# Side-chain changes in a minibinder for a NIPSNAP domain protein

The target is a NIPSNAP domain-containing protein from Pseudonocardiaceae.

Target sequence: MEFRCIKVRLHPGRRARAVEWMRSFGERYSEAVEAMNNNGLRHEVVFLGSDADGDYLLMMQASDDFAATTRAFLNSTLPIDREALAVLDDIGERGQELPVLVQLHANE

Starting binder: FFEFFIVFFILNGKGKSSENLEEQAEAVREEFEEKKENGEITEEEYKEIVEPAIKILEELAEIRKKKKEEQ

The predicted pose of the binder on its target:
């Protein structure tokens, strides 16, 4: 399983919109899971942060094959995926991948 | 939902301002058609990755246009 972390700098004043959008997936949980199953994304966790330059999201993602996940997402016709593109375009100013330094998995 | 490629492709843009998505789509088309012609990417890679990415940029351009008309 591969992991990625993407930092999305938010446009000034878009914190509340970003939080509202992310929390909406609690009500749309099964739809969001369908989209993840369609592209092979196994985990996605989104954190909200802030620094001197403003607000940002940290999007941690896990997939067994990110190349395949990318191709499937680019070709997706699912409404939730297309809505996500529009919202991200509206609230996000800039994206940056953060390097993975270590990956540890506890066995049970 | 968001893939690393899409975040960098949409938000950072390729070479120019992200404020003009139609221009960005044209620039991506020109660059990657040249790369396909030069053998730097395969025709299959162009069809599976580049064409859908261009279509997404064009879709977002239309969405932005509608938002301006409603304001």
């Amino acid at each position: 399983m591969e992991f990625r972390c993407i930092k999305v700098r938010l446009h000034p004043g878009r914190r509340a919109r970003a939080v509202e959008w992310m929390r909406s997936f609690g009500e749309r949980y099964s739809e969001a899971v369908e989209a993840m199953n369609n592209n092979g994304l196994r985990h996605e966790v989104v954190f909200l942060g802030s620094d001197a330059d403003g607000d940002y999201l940290l999007m941690m993602q896990a997939s067994d094959d990110f190349a395949a996940t990318t191709r499937a997402f680019l070709n997706s016709t699912l409404p939730i995926d297309r809505e996500a593109l529009a919202v991200l375009d509206d609230i996000g100013e800039r994206g940056q991948e953060l390097p993975v330094l270590v990956q540890l998995h506890a066995n049970e | 939902f968001f893939e690393f490629f899409i975040v960098f492709f949409i938000l950072n843009g390729k070479g120019k301002s992200s404020e003009n998505l139609e221009e960005q789509a044209e620039a991506v088309r020109e660059e990657f058609e040249e790369k396909k012609e030069n053998g730097e990417i395969t025709e299959e890679e162009y069809k599976e990755i580049v064409e859908p990415a261009i279509k997404i940029l064009e879709e977002l351009a239309e969405i932005r246009k509608k938002k301006k008309e409603e304001q």

All structures and binding effects here are computed, and however plausible, none has been measured.

## 1. Positions 5, 52 and 59

The binder changes are phenylalanine 5 to tryptophan, proline 52 to threonine and glutamate 59 to glutamine. The original residues touch target Thr70 and Leu74, Leu74 and Asn75, and Arg82, respectively.

Predicted binding is about the same, so the starting design remains the parent, the basis for further changes. The binder shifts, and Trp5 and Thr52 only graze the target. Gln59 trades a salt bridge for hydrogen bonds to target Arg82 and the Leu74 backbone, perhaps compensating.

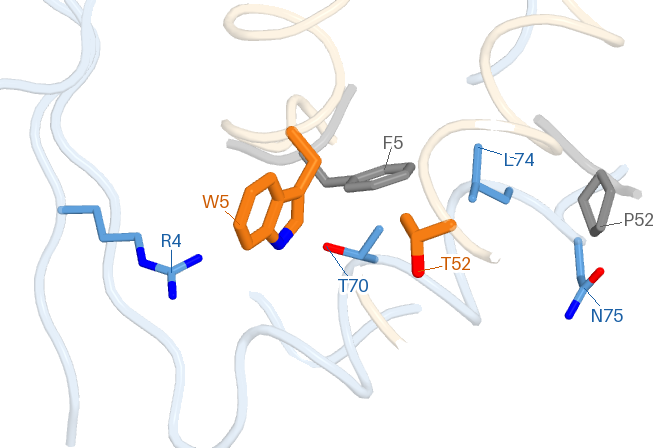
Phenylalanine 5 to tryptophan and proline 52 to threonine, old side chains gray and new orange, with target Arg4, Thr70, Leu74 and Asn75 in blue. The close-ups each come from a single predicted structure, whose polar contacts are dashed; only those that persist from model to model count as bonds in the text.

## 2. Positions 8 and 49

This step changes phenylalanine 8 to asparagine and isoleucine 49 to tyrosine. Phe8 has no lasting contact, while Ile49, in helix 3, rests against target Arg71.

The variant is expected to be a stronger binder and becomes the parent. In a shifted pose, Tyr49 both packs against Arg71 and hydrogen-bonds to it. That may explain the gain, although Asn8, without a partner, could contribute indirectly.

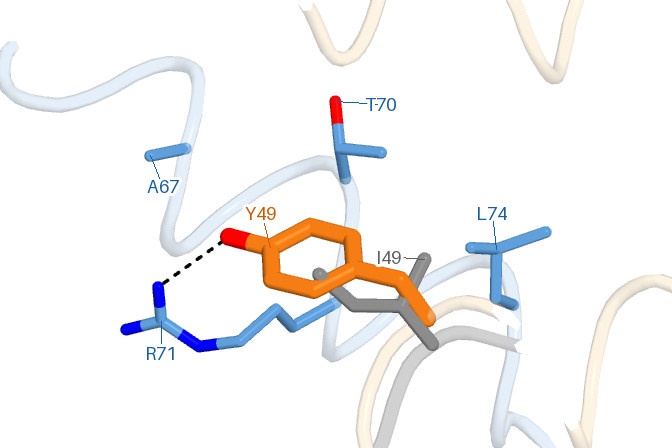
Isoleucine 49 to tyrosine, with target Ala67, Thr70, Arg71 and Leu74.

## 3. Position 67

The change is lysine 67 to arginine, where helix 3 forms a salt bridge with target Asp90.

Expected binding holds level, and the parent stays. Arg67 reaches target Asp89, Asp90 and the Ala86 backbone, but packing lost elsewhere may offset this.

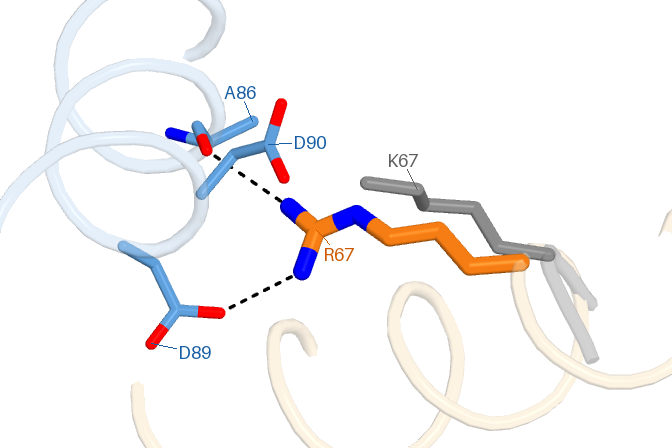
Lysine 67 to arginine, with target Ala86, Asp89 and Asp90.

## 4. Positions 11, 56 and 60

The changes are leucine 11 to isoleucine, isoleucine 56 to valine and leucine 60 to asparagine. Leu11 touches target Val8, Leu88, Arg94 and Gly95; Ile56 touches target Leu74 and Leu85; Leu60 touches target Ala86 and Asp89.

A far weaker binder is expected, and the changes are dropped. No reliable pose emerges, so lost hydrophobic packing is only a possible explanation.

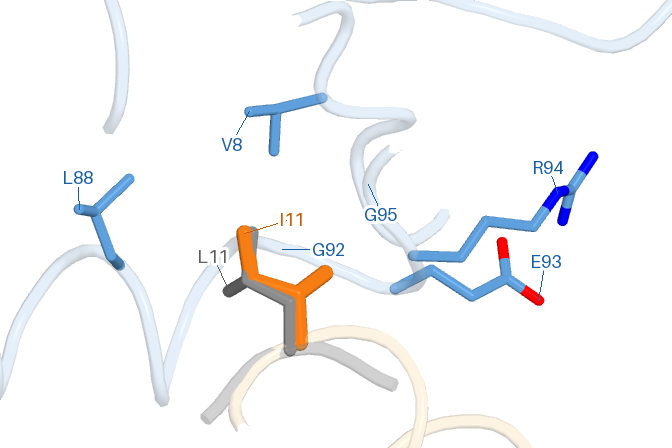
Leucine 11 to isoleucine, with target Val8, Leu88, Arg94 and Gly95.

## 5. Positions 2, 7 and 60

This step combines phenylalanine 2 to tyrosine, valine 7 to glutamine and leucine 60 to tyrosine. Phe2 grazes target Arg4 and Thr70, Val7 meets target Gly95, and Leu60 meets target Ala86 and Asp89.

The result, expected to be a much weaker binder, is set aside. It cannot be placed confidently. Added polarity or bulk may disturb the fit.

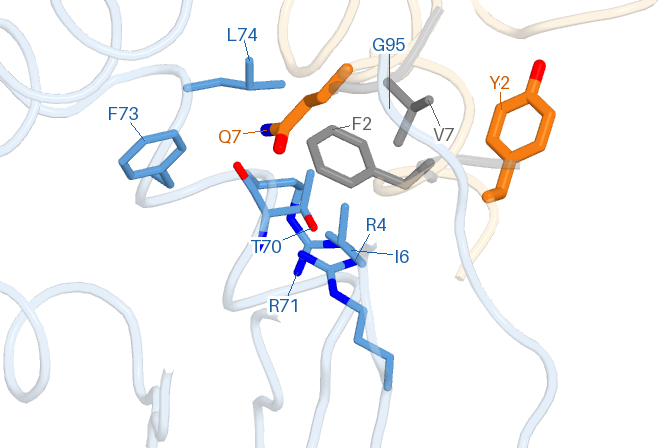
Phenylalanine 2 to tyrosine and valine 7 to glutamine, overlaid on the parent's pose, with target Arg4, Thr70 and Gly95.

## 6. Positions 16 and 59

Lysine 16 to isoleucine accompanies glutamate 59 to aspartate. Loop residue Lys16 lacks a steady partner, whereas Glu59 pairs with target Arg82.

This design is expected to be a weaker binder and is not kept. Its pose is uncertain. The shorter aspartate may reach Arg82 less easily than glutamate or glutamine, but the loop change could also be responsible.

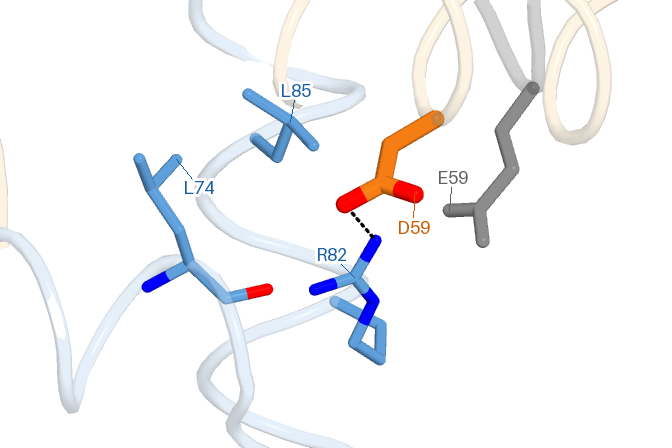
Glutamate 59 to aspartate, with target Leu74, Arg82 and Leu85.

## 7. Position 14

Lysine 14 to tyrosine alters a loop residue with no persistent target contact.

Predicted binding is essentially unchanged, and the parent stands. The tyrosine finds no partner either.

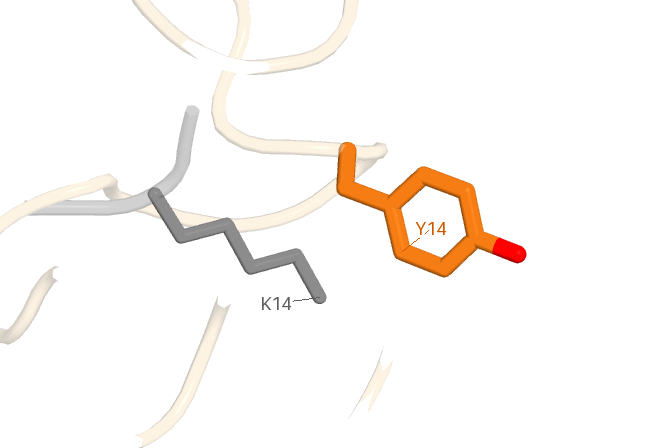
Lysine 14 to tyrosine, with the parent overlaid on the new pose.

## 8. Positions 21 and 67

Leucine 21 to lysine joins lysine 67 to arginine. Leu21, in helix 2, brushes target Asp89, and Lys67 pairs with target Asp90.

A stronger binder is expected, and both changes carry forward. Lys21 forms a salt bridge with Asp89, while Arg67 holds Asp90 and hydrogen-bonds to the target's Ala86 backbone. Since Arg67 alone is neutral in step 3, the gain probably comes from Lys21 offering the carboxylate a complementary charge.

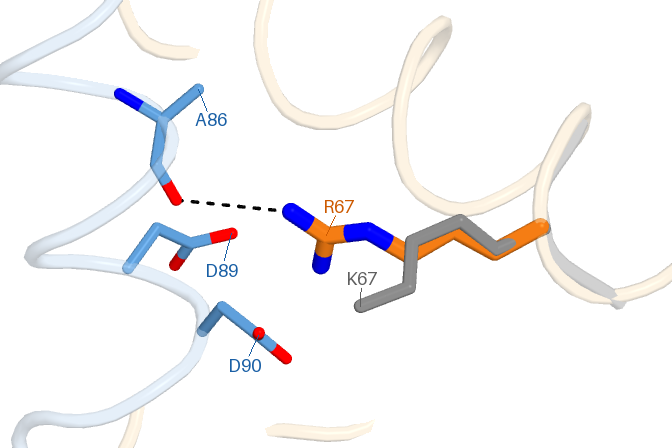
Lysine 67 to arginine, with target Ala86, Asp89 and Asp90.

## 9. Positions 6 and 48

The changes are isoleucine 6 to methionine and glutamate 48 to glutamine. Binder Ile6 lies against target Phe73, and Glu48 forms a salt bridge with target Arg71.

Little difference in binding is expected, and neither change is kept. Both new residues pack against the same partners. The lost bridge may be dispensable, or offset by one between binder Arg67 and target Asp89.

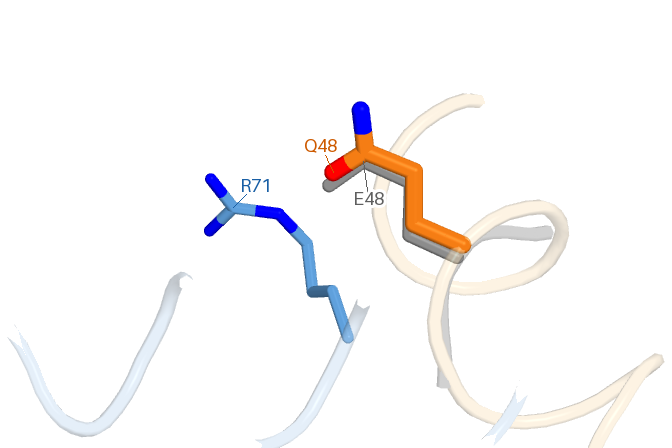
Glutamate 48 to glutamine, with target Arg71.

## 10. Position 11

Leucine 11 to methionine alters a helix 1 contact with target Leu88 and Gly95.

The variant is expected to bind about as well as the parent, which stays. Met11 touches target Val8 instead, apparently an even exchange of nonpolar contacts.

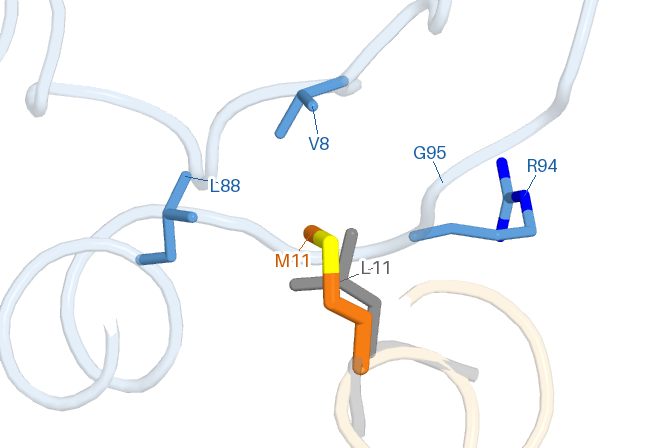
Leucine 11 to methionine, with target Val8, Leu88, Arg94 and Gly95.

## 11. Position 22

Glutamate 22 to valine affects a helix 2 position without steady target contact.

This design is expected to be a stronger binder and becomes the parent. Val22 also lacks a partner, and binder Arg67 switches its salt bridge from target Asp90 to Asp89. The contacts do not explain the gain.

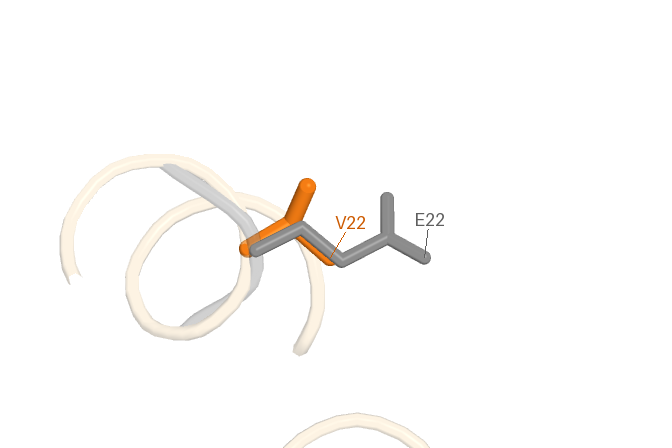
Glutamate 22 to valine, with no target residue close enough to draw.

## 12. Positions 6, 52 and 60

This step changes isoleucine 6 to serine, proline 52 to methionine and leucine 60 to lysine. Binder Ile6 grazes target Arg4, Thr70 and Phe73, Pro52 meets target Leu74 and Asn75, and Leu60 meets target Asp89.

The expectation is a far weaker binder, so the parent stays. Ser6 touches target Phe73, Met52 lies across target Thr70, Arg71 and Leu74, and Lys60 scarcely reaches Asp89. The binder shifts and loses its Lys21 salt bridge, which may account for part of the decline.

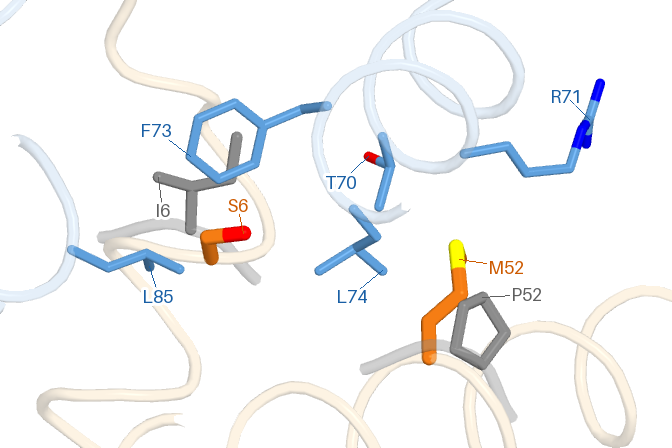
Proline 52 to methionine and isoleucine 6 to serine, the parent overlaid on the new pose, with target Thr70, Arg71, Phe73 and Leu74.

## 13. Position 56

Isoleucine 56 to threonine alters a helix 3 residue lying against target Leu74, Arg82 and Leu85.

A weaker binder is expected, and isoleucine stays. Thr56 hydrogen-bonds to Arg82 and still meets Leu85, but both it and binder Pro52 lose Leu74. The polar bond seems a poor substitute for covering that leucine.

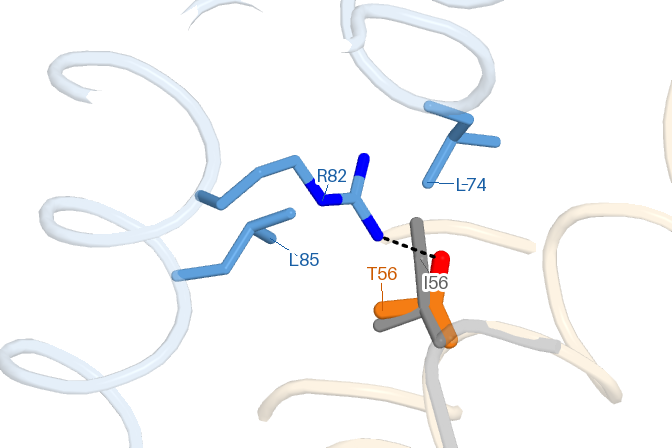
Isoleucine 56 to threonine, with target Leu74, Arg82 and Leu85.

## 14. Positions 4, 11 and 13

The changes are phenylalanine 4 to arginine, leucine 11 to methionine and glycine 13 to serine. Of the old residues, only Leu11 has steady contacts, with target Leu88 and Gly95.

The variant is expected to be a far stronger binder, and all three carry forward. Binder Arg4 forms a salt bridge with target Glu97, Met11 meets target Val8, and Ser13 has no partner. Binder Glu3 gains backbone hydrogen bonds with target Arg4 and Thr70. The new charge pair is a plausible cause, since Met11 alone is neutral in step 10, but it is not tested separately.

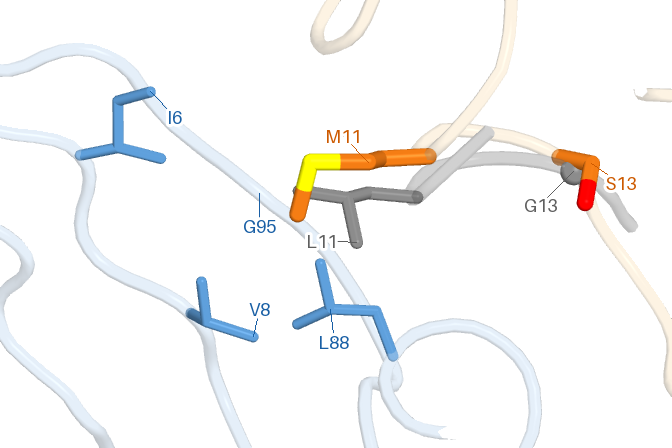
Leucine 11 to methionine and glycine 13 to serine, with target Ile6, Val8, Leu88 and Gly95.

## 15. Positions 3, 7 and 63

This step combines glutamate 3 to proline, valine 7 to phenylalanine and isoleucine 63 to leucine. Glu3 engages target Arg4, Phe66 and Thr70, Val7 touches target Ile6, and Ile63 grazes target Ala86.

A much weaker binder is expected, and the parent stands. Phe7 and Leu63 keep the old partners, but Pro3 touches only target Ala67. Proline restricts the backbone and lacks an amide hydrogen, which may explain the lost hydrogen bonds.

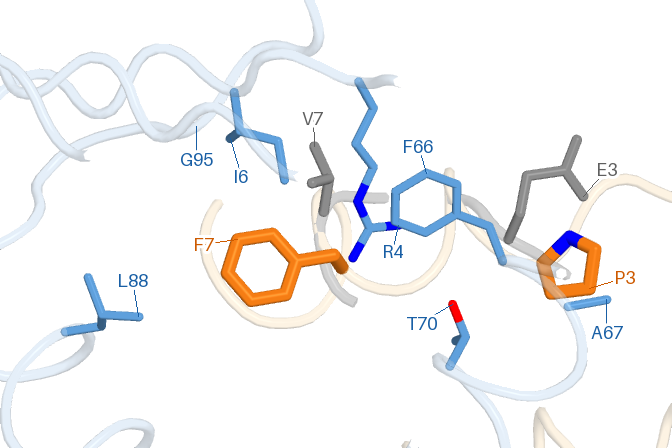
Glutamate 3 to proline and valine 7 to phenylalanine, with target Arg4, Ile6, Phe66, Ala67 and Thr70.

## 16. Position 12

Asparagine 12 to aspartate alters a loop residue that hydrogen-bonds to the backbone of target Gly95.

This variant is expected to be a far weaker binder and is discarded. Asp12 has no steady contact, and binder Glu3 loses its hydrogen bonds too. The site probably needs a donor, which an amide supplies and a carboxylate cannot.

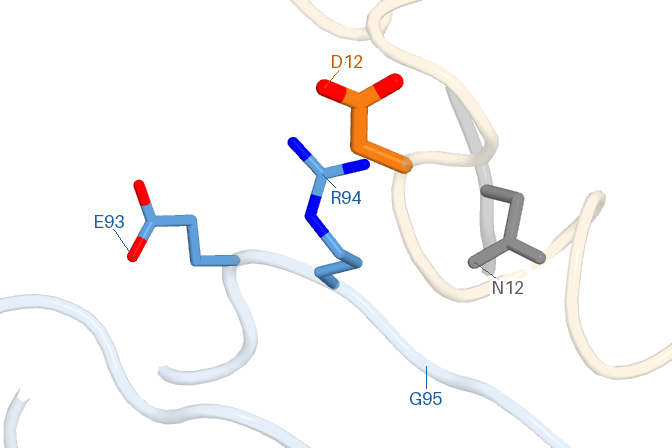
Asparagine 12 to aspartate, with target Glu93, Arg94 and Gly95.

## 17. Positions 14 and 30

Lysine 14 to tyrosine now accompanies glutamate 30 to lysine, in helix 2. Neither old residue steadily touches the target.

The pair is expected to give a far weaker binder and is not kept. Tyr14 contacts target Val8, Leu88, Asp89, Arg94 and Gly95, while binder Glu3 loses its backbone hydrogen bonds. The ring may unsettle the binder's N-terminal contacts, though it is neutral on an earlier parent and Lys30 may contribute.

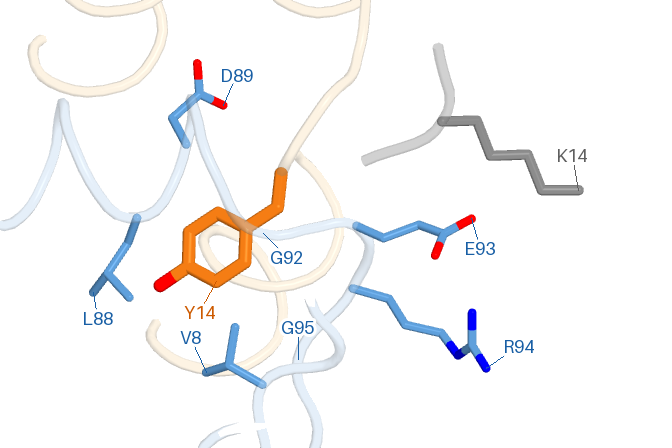
Lysine 14 to tyrosine, the parent overlaid on the new pose, with target Val8, Leu88, Asp89, Arg94 and Gly95.

## What the target favors

The best design comes from step 14 and includes the changes of steps 2, 8 and 11. It is expected to be a far stronger binder than the start, with a confidently modelled interface.

Final binder: FFERFIVNFIMNSKGKSSENKVEQAEAVREEFEEKKENGEITEEEYKEYVEPAIKILEELAEIRKKRKEEQ

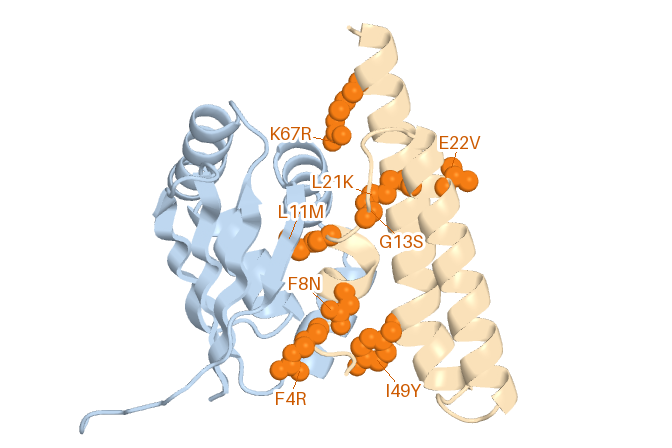
The final complex, target pale blue and binder pale orange, with side chains that differ from the start as orange spheres.

The predictions favor complementary charges: binder Arg4 opposite target Glu97, and binder Lys21, Arg64 and Arg67 around target Asp89 and Asp90. Along helix 3, they favor nonpolar Pro52 and Ile56 over target Leu74, Tyr49 beside target Arg71, and glutamate or perhaps glutamine at 48 and 59, facing target Arg71 and Arg82. Near the binder's N-terminus, they favor backbone hydrogen bonding at position 3, nonpolar side chains at 6, 7 and 11, and an amide at 12 for target Gly95.

They most clearly disfavor aspartate at binder position 12 and threonine at 56. Proline at 3 and replacements for Leu60 also warrant caution, although these appear only alongside other changes.